How does an antibody grip a surface where oily side chains lie among carboxylates, amides and exposed backbone? It has to cover the hydrophobic parts while offering partners to the polar groups it takes away from water. That is the problem posed by this site on the endoribonuclease HigB from Proteus vulgaris. All structures and binding effects described here are computed, and none is measured.

The target sequence is: MIKSFKHKGLKLLFEKGVTSGVPAQDVDRINDRLQAIDTATEIGELNRQIYKLHPLKGDREGYWSITVRANWRITFQFINGDAYILNYEDYH

The starting antibody Fv is: VH: EVQLVQSGAEVKKPGASVKVSCKASGYNFTSHAIHWVRQAPGQGLEWIGGIEPLFEYAIYRRKFQGRVTMTADTSTSTVYMELSSLRSEDTAVYYCARISSKSGDYWGQGTLVTVSS VL: DVQVTQSPSSLSASVGDRVTITCRSSQSDDDINLEDLFSWYLHKPGKAPQLLIYEASNRASGVPDRFSGSGSGTDFTLTISSLQPEDFATYYCMQYLGGRLTFGQGTKVEIK

Modelled complex:
């Protein structure tokens, strides 16, 4: 279950259905991935080819990343079936 | 039934290494992290590190960084913790555990590691 | 590094007493709700640690009603409402965040 967000646009989309805080072209992909994160009970359920699930390292140790489009990713911590600190960010 | 079964007790000399195994059964091995926790005589519980078997992704407590390596073998559903450059202070019971508030905790039986001259 | 400070380090009590143990996390990020990430454990010599409380206030399966957990923000409390002879043990709080476990120093509960 999603428990917290860093990114306000993701929060508004998830909680209120407000789309103005994320790129219009990404709305459907973001919603698909937010639903998958919210319903996952184990990290392996997010290991789908199109998501390119991988752990982050260095200063982001403890975070996971899934791809939305090109270099744009949703990042989060996943602990005991819950997801925290969701962010939508460009990784170059 | 979820079970974590650890390898037997070890006696080592200072400067040696020890490798403790933890065989998991009763669940999808790559679905949960395995953590290593130790307790030295007269001391509290101390987290050493954890590993996500799915990517062999390990995070270590800073105190142990450089001395500990955690690995996973998905073909045998087994995680390993190797601690090098052993000192007498490393004498402890070492536990592996699957920590989950939603699925419950599962702990190995513990492995006594004794480091003595 | 996050620190979890537990108090007291030890206490002596009689059967039937109310016992209270506290933990405080040094984690200060307002975007993180620590209630979901805090647990309490009982540990007796020769046995693996036993989960008592998860998500700050939920009793684990088989844990008697005399054990309760509470807390919010960074401050968490374990209460034993009526101490029983089998409750003498060492108790630990634990925070699970960023893939890391952080235990408090422990509280040894001794029966007078």
């Amino acid at each position: 279950m999603i428990k917290s967000f860093k990114h306000k646009g993701l929060k508004l989309l998830f909680e209120k259905g407000v789309t103005s805080g994320v790129p219009a072209q990404d709305v459907d992909r973001i919603n698909d991935r937010l639903q998958a994160i919210d319903t996952a009970t184990e990290i392996g359920e997010l290991n789908r080819q199109i998501y390119k699930l991988h752990p982050l390292k260095g200063d982001r140790e403890g975070y996971w990343s899934i791809t939305v489009r090109a270099n744009w990713r949703i990042t989060f911590q996943f602990i005991n079936g819950d997801a925290y600190i969701l962010n939508y960010e460009d990784y170059h | 039934e979820v079970q974590l079964v650890q390898s037997g007790a070890e006696v080592k000399k200072p400067g040696a290494s020890v490798k403790v195994s933890c065989k998991a059964s009763g669940y999808n091995f790559t679905s949960h992290a395995i953590h290593w926790v130790r307790q030295a005589p007269g001391q509290g519980l101390e987290w050493i590190g954890g590993i996500e078997p799915l990517f062999e992704y390990a995070i270590y407590r800073r105190k142990f960084q450089g001395r500990v390596t955690m690995t996973a073998d998905t073909s045998t559903s087994t995680v390993y913790m190797e601690l090098s450059s052993l000192r007498s202070e490393d004498t402890a019971v070492y536990y592996c555990a699957r920590i989950s508030s939603k699925s419950g905790d599962y702990w190995g039986q513990g492995t006594l590691v004794t480091v003595s001259s | 590094d996050v620190q979890v400070t537990q108090s007291p380090s030890s206490l002596s009590a009689s059967v039937g007493d109310r016992v209270t143990i506290t933990c405080r996390s040094s984690q200060s990020d307002d975007d993180i709700n620590l209630e979901d990430l805090f647990s309490w454990y009982l540990h007796k010599p020769g046995k693996a640690p036993q989960l008592l409380i998860y998500e700050a206030s939920n009793r684990a399966s088989g844990v008697p009603d005399r054990f309760s957990g509470s807390g919010s923000g960074t401050d968490f409390t374990l209460t034993i409402s009526s101490l029983q002879p089998e409750d003498f043990a060492t108790y630990y709080c634990m925070q699970y965040l960023g893939g890391r476990l952080t235990f408090g120093q422990g509280t040894k509960v001794e029966i007078k």

Residues are numbered sequentially along each chain, without an antibody numbering scheme. Each variant is built on, and compared with, the best design so far, called the baseline.

Q: What happens with light-chain Leu97→Gly, in CDR-L3?

A: The variant ranks better and becomes the baseline. Leucine only grazes target Gln77, and glycine only grazes target Ile79. Elsewhere, heavy-chain Ser31 gains a hydrogen bond to target Glu42 and heavy-chain Phe55 meets target His54, while light-chain Asp36 leaves target Tyr84. The benefit may be indirect, with glycine letting the loop settle differently.

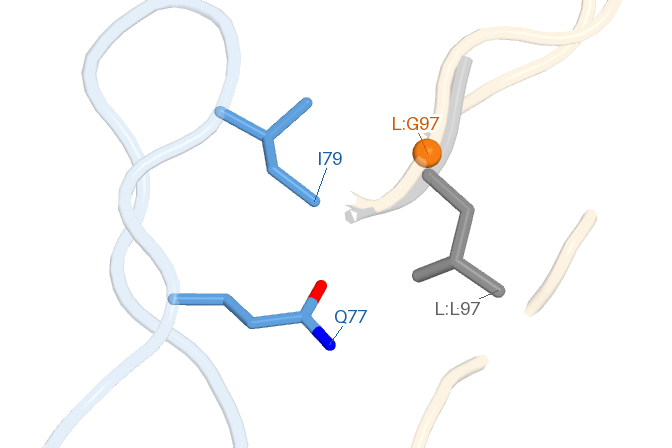
Light-chain Leu97→Gly is shown with the old side chain gray, the new residue orange, and target Gln77 and Ile79 blue. The close-ups each come from a single predicted structure, whose polar contacts are dashed; some don't hold up in repeat predictions, and the text doesn't count them.

Q: What about heavy-chain His32→Arg in CDR-H1 with light-chain Glu55→His in CDR-L2?

A: Predicted binding is essentially unchanged, so the baseline stays. The light-chain mutation removes a negative charge near target Asp82, which should be welcome. However, the arginine merely brushes target Glu42 and Asn80, whereas the original histidine rests against Glu42. The effects may cancel, or both may be small.

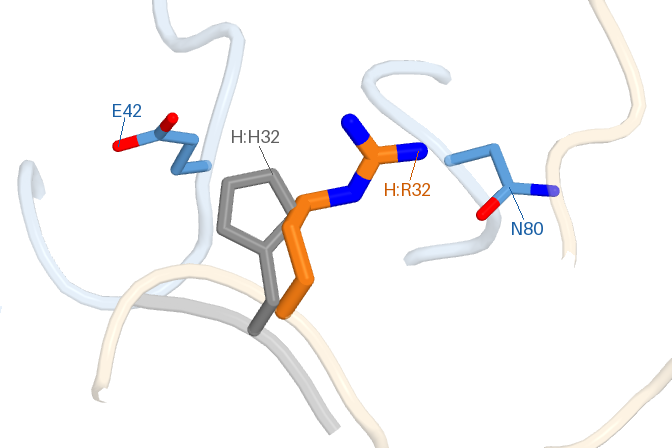
Heavy-chain His32→Arg is shown with target Glu42 and Asn80.

Q: How does the design take heavy-chain Tyr57→Met in CDR-H2, heavy-chain Ile99→Phe in CDR-H3 and light-chain Tyr96→Glu in CDR-L3?

A: It ranks far worse, and the mutations are dropped. In the baseline, heavy-chain Tyr57 lies against target Pro55 and hydrogen-bonds to the target backbone at Leu56 and Gly62. Light-chain Tyr96 covers target Ile79 and Asn80, and heavy-chain Ile99 just reaches that asparagine. The variant cannot be placed reliably on HigB, so its contacts are unknown. Losing tyrosine's hydrogen bonds or putting a charge beside isoleucine could each be costly.

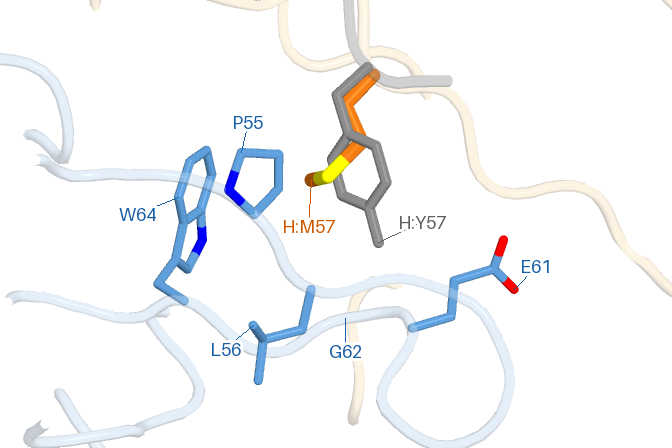
Heavy-chain Tyr57→Met is shown with target Pro55, Leu56, Glu61, Gly62 and Trp64.

Q: What follows from heavy-chain Lys102→Arg in CDR-H3, with light-chain Tyr96→His and Gly98→Ala in CDR-L3?

A: Predicted binding is much stronger, and all three mutations enter the baseline. Arginine keeps lysine's salt bridge to target Asp82 and adds a hydrogen bond to the backbone of target Asn80, as its several donor groups allow. Histidine trades tyrosine's packing for a hydrogen bond to the same asparagine. Alanine settles against target Gly62 and Gln77, which glycine hardly reaches. Each change is plausible as a gain, but their contributions cannot be separated.

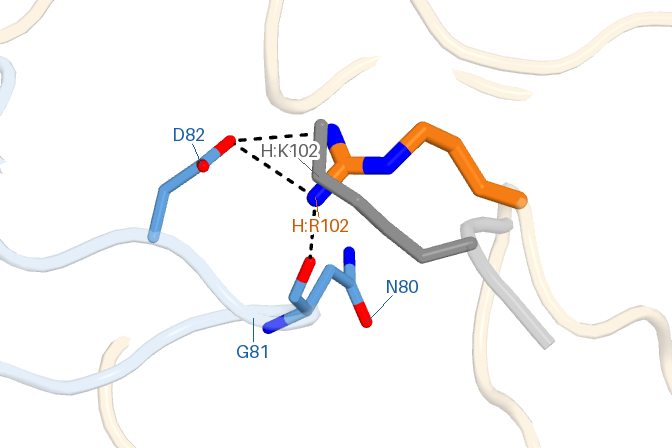
Heavy-chain Lys102→Arg is shown with target Asn80, Gly81 and Asp82.

Q: Where do heavy-chain His32→Asn and light-chain Ala98→Gln leave the design?

A: It ranks worse, and the baseline holds. Asparagine, like histidine, only skims target Glu42. Glutamine exchanges alanine's packing for contact with target Tyr63 and a backbone hydrogen bond to target Gln77. Meanwhile, heavy-chain Arg102 loses its bond to the backbone of target Asn80. The longer side chain may shift the interface, though either mutation could be responsible.

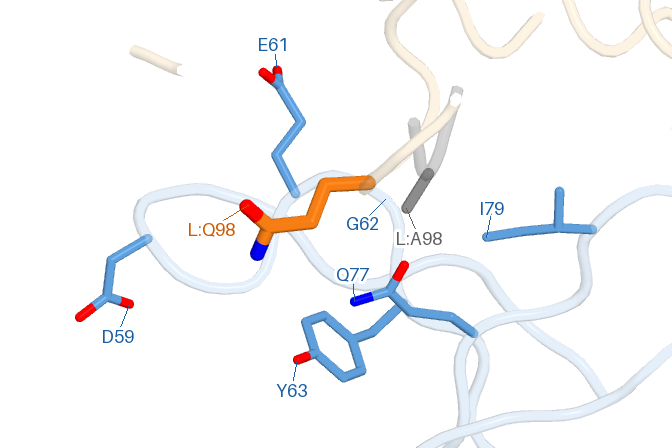
Light-chain Ala98→Gln is shown with target Asp59, Glu61, Gly62, Tyr63, Gln77 and Ile79.

Q: What if side chains are removed, through heavy-chain Ser31→Gly in CDR-H1 and light-chain Ala98→Gly?

A: The variant ranks about the same and is not kept. Heavy-chain position 31 loosens its contact with target Glu42, but heavy-chain Asn28 and His32 gain hydrogen bonds to that residue. Light-chain position 98 gives up its packing and makes a backbone hydrogen bond to target Gln77. New polar contacts may offset the lost packing.

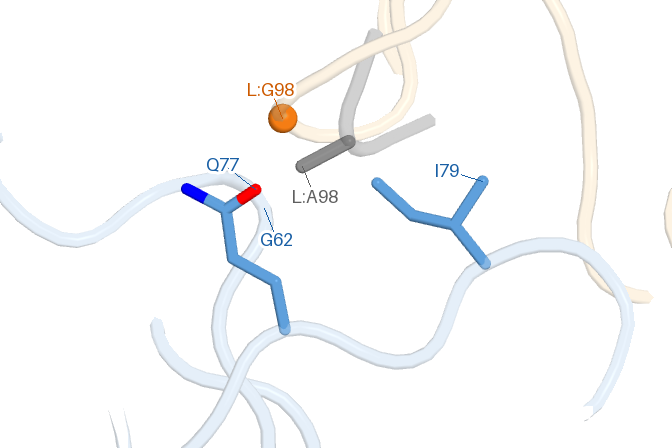
Light-chain Ala98→Gly is shown with target Gly62, Gln77 and Ile79.

Q: How does light-chain Asp31→Tyr in CDR-L1 fare alongside light-chain His96→Asn and Ala98→Ser?

A: Predicted binding stays about level, and the baseline remains. Tyrosine preserves the backbone hydrogen bond to target Ser4 and the contact with target Ile85, and also reaches target Phe5 and Lys6. Asparagine retains the bond to target Asn80. Serine bonds to the backbone of target Gly62, but heavy-chain Tyr57 loses its own bond there and its contact with target Trp64. Gains and losses appear to balance.

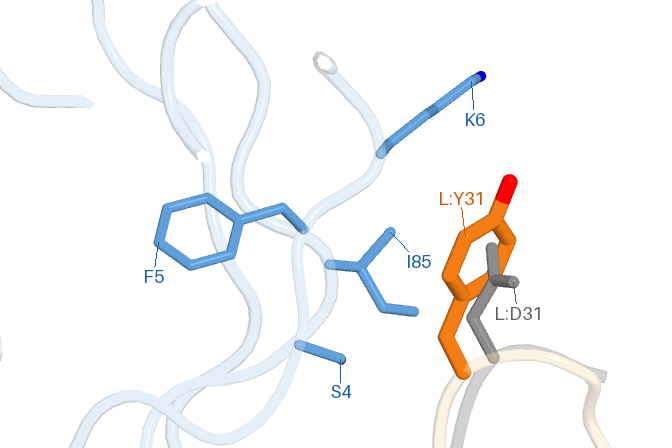
Light-chain Asp31→Tyr is shown with target Ser4, Phe5, Lys6 and Ile85.

Q: And heavy-chain Ile59→Lys in CDR-H2, with light-chain Asp31→Thr and His96→Ser?

A: Predicted binding is greatly reduced, so none is retained. Lysine lies against target Glu61, as isoleucine does, without forming a salt bridge. Threonine keeps the backbone bond to target Ser4 but loses target Ile85, and serine still bonds to target Asn80. Heavy-chain Tyr57 again loses its hold on target Gly62 and Trp64. An unpaired charge or thinner packing might hurt, but the contacts do not explain so large a drop.

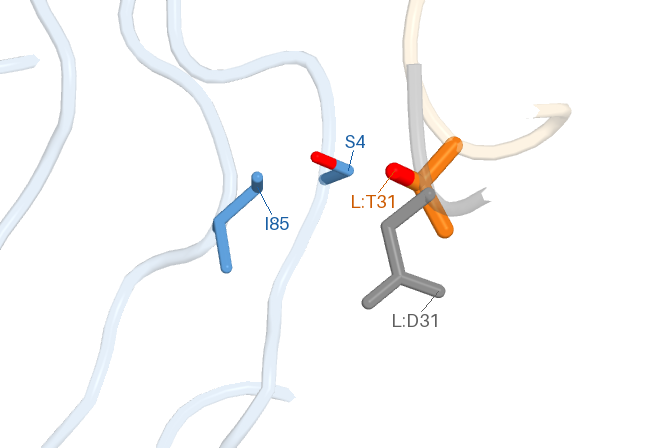
Light-chain Asp31→Thr is shown with target Ser4 and Ile85.

Q: What does heavy-chain His32→Phe do by itself?

A: Predicted binding is weaker, and histidine stays. Phenylalanine presses against target Glu42, which histidine only brushes, and some packing is gained elsewhere. A likely explanation is that the nonpolar ring screens the carboxylate from water while offering no hydrogen bond in return.

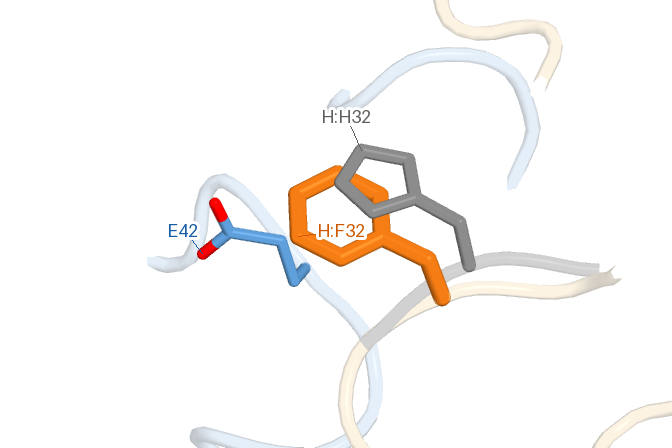
Heavy-chain His32→Phe is shown with target Glu42.

Q: What comes of pairing heavy-chain Ser100→His in CDR-H3 with light-chain Asp31→Tyr?

A: Predicted binding is improved, and both join the baseline. Histidine rests against target Asn80, which serine scarcely reaches, and tyrosine again extends over target Phe5 and Lys6. Both rings plausibly fill unused space. The earlier variant with this tyrosine ranks level, which hints at a role for histidine, but its other mutations prevent a clean comparison.

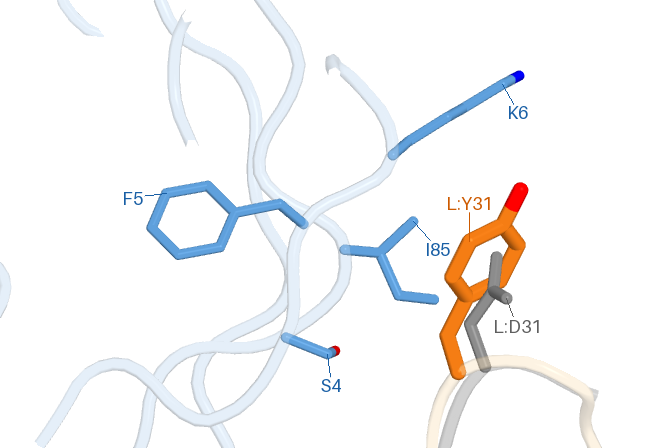
Light-chain Asp31→Tyr is shown beside target Ser4, Phe5, Lys6 and Ile85.

Q: How about heavy-chain Ser101→Asn in CDR-H3 with light-chain Ala98→Ser?

A: The variant ranks roughly level and is set aside. Heavy-chain position 101 stays in marginal contact with target Asn80. The new serine keeps alanine's packing against target Gly62, Gln77 and Ile79 and adds a hydrogen bond to the Gly62 backbone. That bond may only repay the cost of taking a hydroxyl out of water.

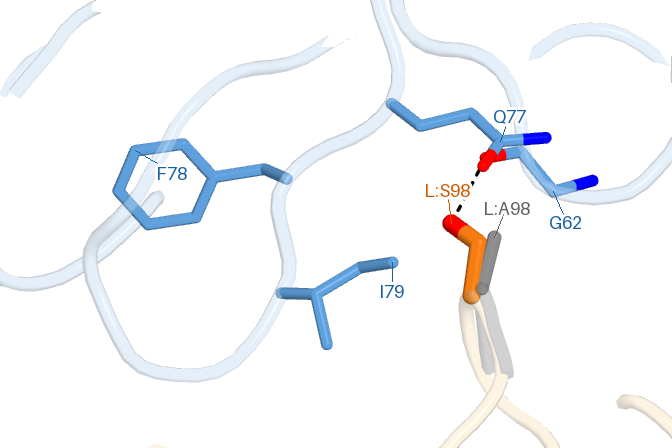
Light-chain Ala98→Ser is shown with target Gly62, Gln77, Phe78 and Ile79.

Q: What is the effect of heavy-chain Arg102→Thr alone?

A: It probably ranks worse, and arginine is kept. Short, neutral threonine loses both the salt bridge to target Asp82 and the bond to the backbone of target Asn80. Gains elsewhere, including a bond from heavy-chain His100 to the backbone of target Thr41, seem not to compensate.

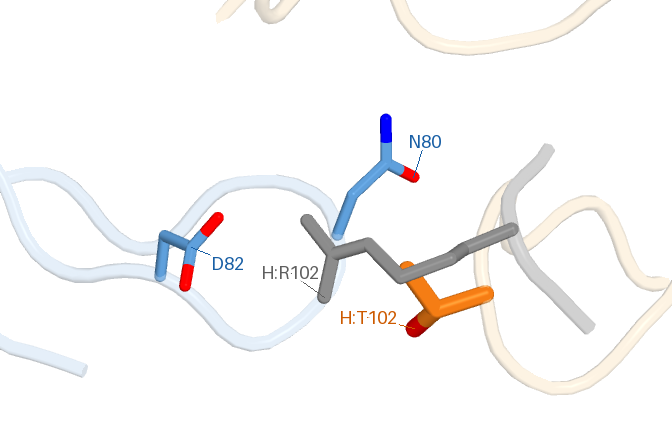
Heavy-chain Arg102→Thr is shown with target Asn80 and Asp82.

Q: What happens when light-chain Asn58→Lys in CDR-L2 accompanies light-chain Ala98→Ser?

A: Predicted binding is about the same, and the baseline stands. Neither residue at light-chain position 58 makes lasting contact with HigB. Serine again bonds to the backbone of target Gly62, and light-chain Asp36 gains a salt bridge to target Lys3. These extra polar contacts bring no evident benefit.

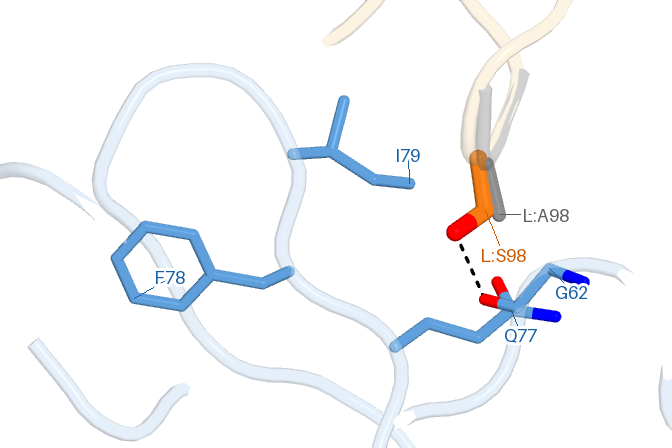
Light-chain Ala98→Ser is shown beside target Gly62, Gln77, Phe78 and Ile79.

Q: How does light-chain His96→Asn fare on its own?

A: Predicted binding is effectively unchanged, so histidine remains. Asparagine keeps the hydrogen bond to target Asn80 and touches target Ile79, while heavy-chain Tyr57 loses its bond to the backbone of target Gly62. An amide can apparently stand in for the imidazole here.

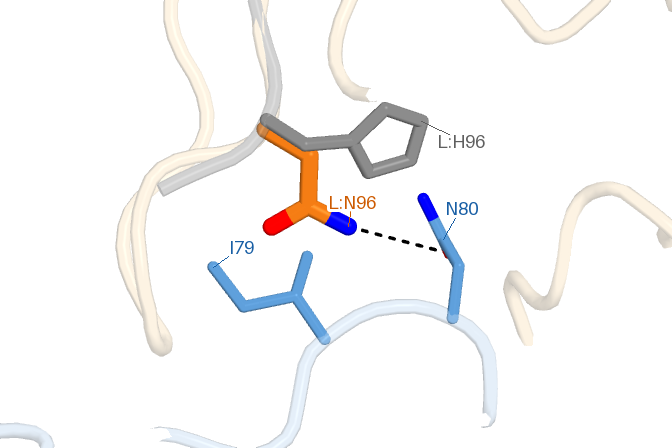
Light-chain His96→Asn is shown with target Ile79 and Asn80.

Q: What do heavy-chain Ser31→Gly and Ser101→Asn do together?

A: The variant ranks slightly better and becomes the baseline. Glycine eases away from target Glu42, and heavy-chain Asn28 again gains a hydrogen bond there. The new asparagine, like serine, only skims target Asn80, but neighbouring heavy-chain His100 gains a backbone hydrogen bond to it. Some contacts lapse, including that of light-chain Tyr31 with target Phe5. The small benefit looks indirect and cannot be assigned to either mutation.

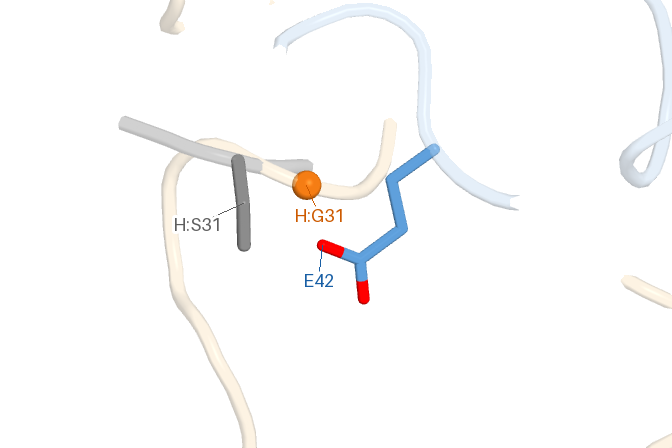
Heavy-chain Ser31→Gly is shown with target Glu42.

This last baseline is the best design overall, ranking far better than the start, with a confidently predicted interface. It carries heavy-chain Ser31→Gly, Ser100→His, Ser101→Asn and Lys102→Arg, and light-chain Asp31→Tyr, Tyr96→His, Leu97→Gly and Gly98→Ala.

Its sequence is: VH: EVQLVQSGAEVKKPGASVKVSCKASGYNFTGHAIHWVRQAPGQGLEWIGGIEPLFEYAIYRRKFQGRVTMTADTSTSTVYMELSSLRSEDTAVYYCARIHNRSGDYWGQGTLVTVSS VL: DVQVTQSPSSLSASVGDRVTITCRSSQSDDYINLEDLFSWYLHKPGKAPQLLIYEASNRASGVPDRFSGSGSGTDFTLTISSLQPEDFATYYCMQHGAGRLTFGQGTKVEIK

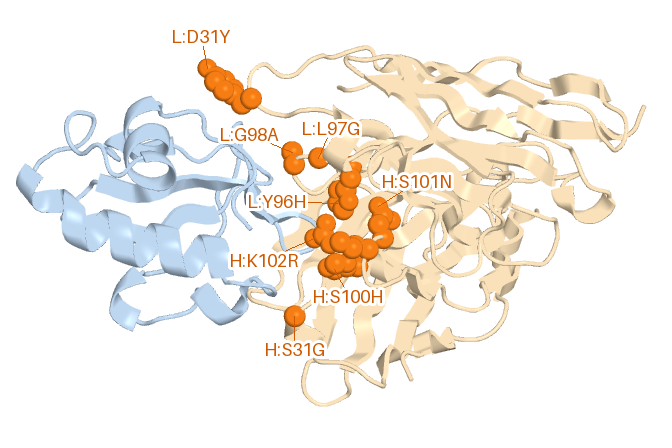
The final complex is shown with HigB pale blue, the antibody pale orange, and side chains that differ from the start as orange spheres.

What, then, does HigB want from a binder? The predictions favor hydrophobic cover from both chains. Heavy-chain Leu54, Phe55 and Tyr57 lie over target Ile43, Leu53, Pro55 and Trp64, with the tyrosine also bonding to the target backbone. Light-chain Tyr31, Ile32 and Leu37 cover target Lys6, Ile79, Tyr84 and Ile85.

Around that cover, they favor long cationic side chains that pair with acids: heavy-chain Arg102 with target Asp82, and the unvaried light-chain Arg100 with target Glu61. Near target Ile79 and Asn80, the better-ranked designs have histidine at heavy-chain position 100 and histidine or asparagine at light-chain position 96. Small residues suit the adjoining light-chain positions, with glycine at 97 and alanine, serine or glycine at 98.

The predictions argue against phenylalanine at heavy-chain position 32, beside target Glu42, and probably against giving up the salt bridge to target Asp82. They also disfavor the combinations containing heavy-chain Met57 or Lys59, or light-chain Glu96 or Gln98, although none of those residues can be blamed alone.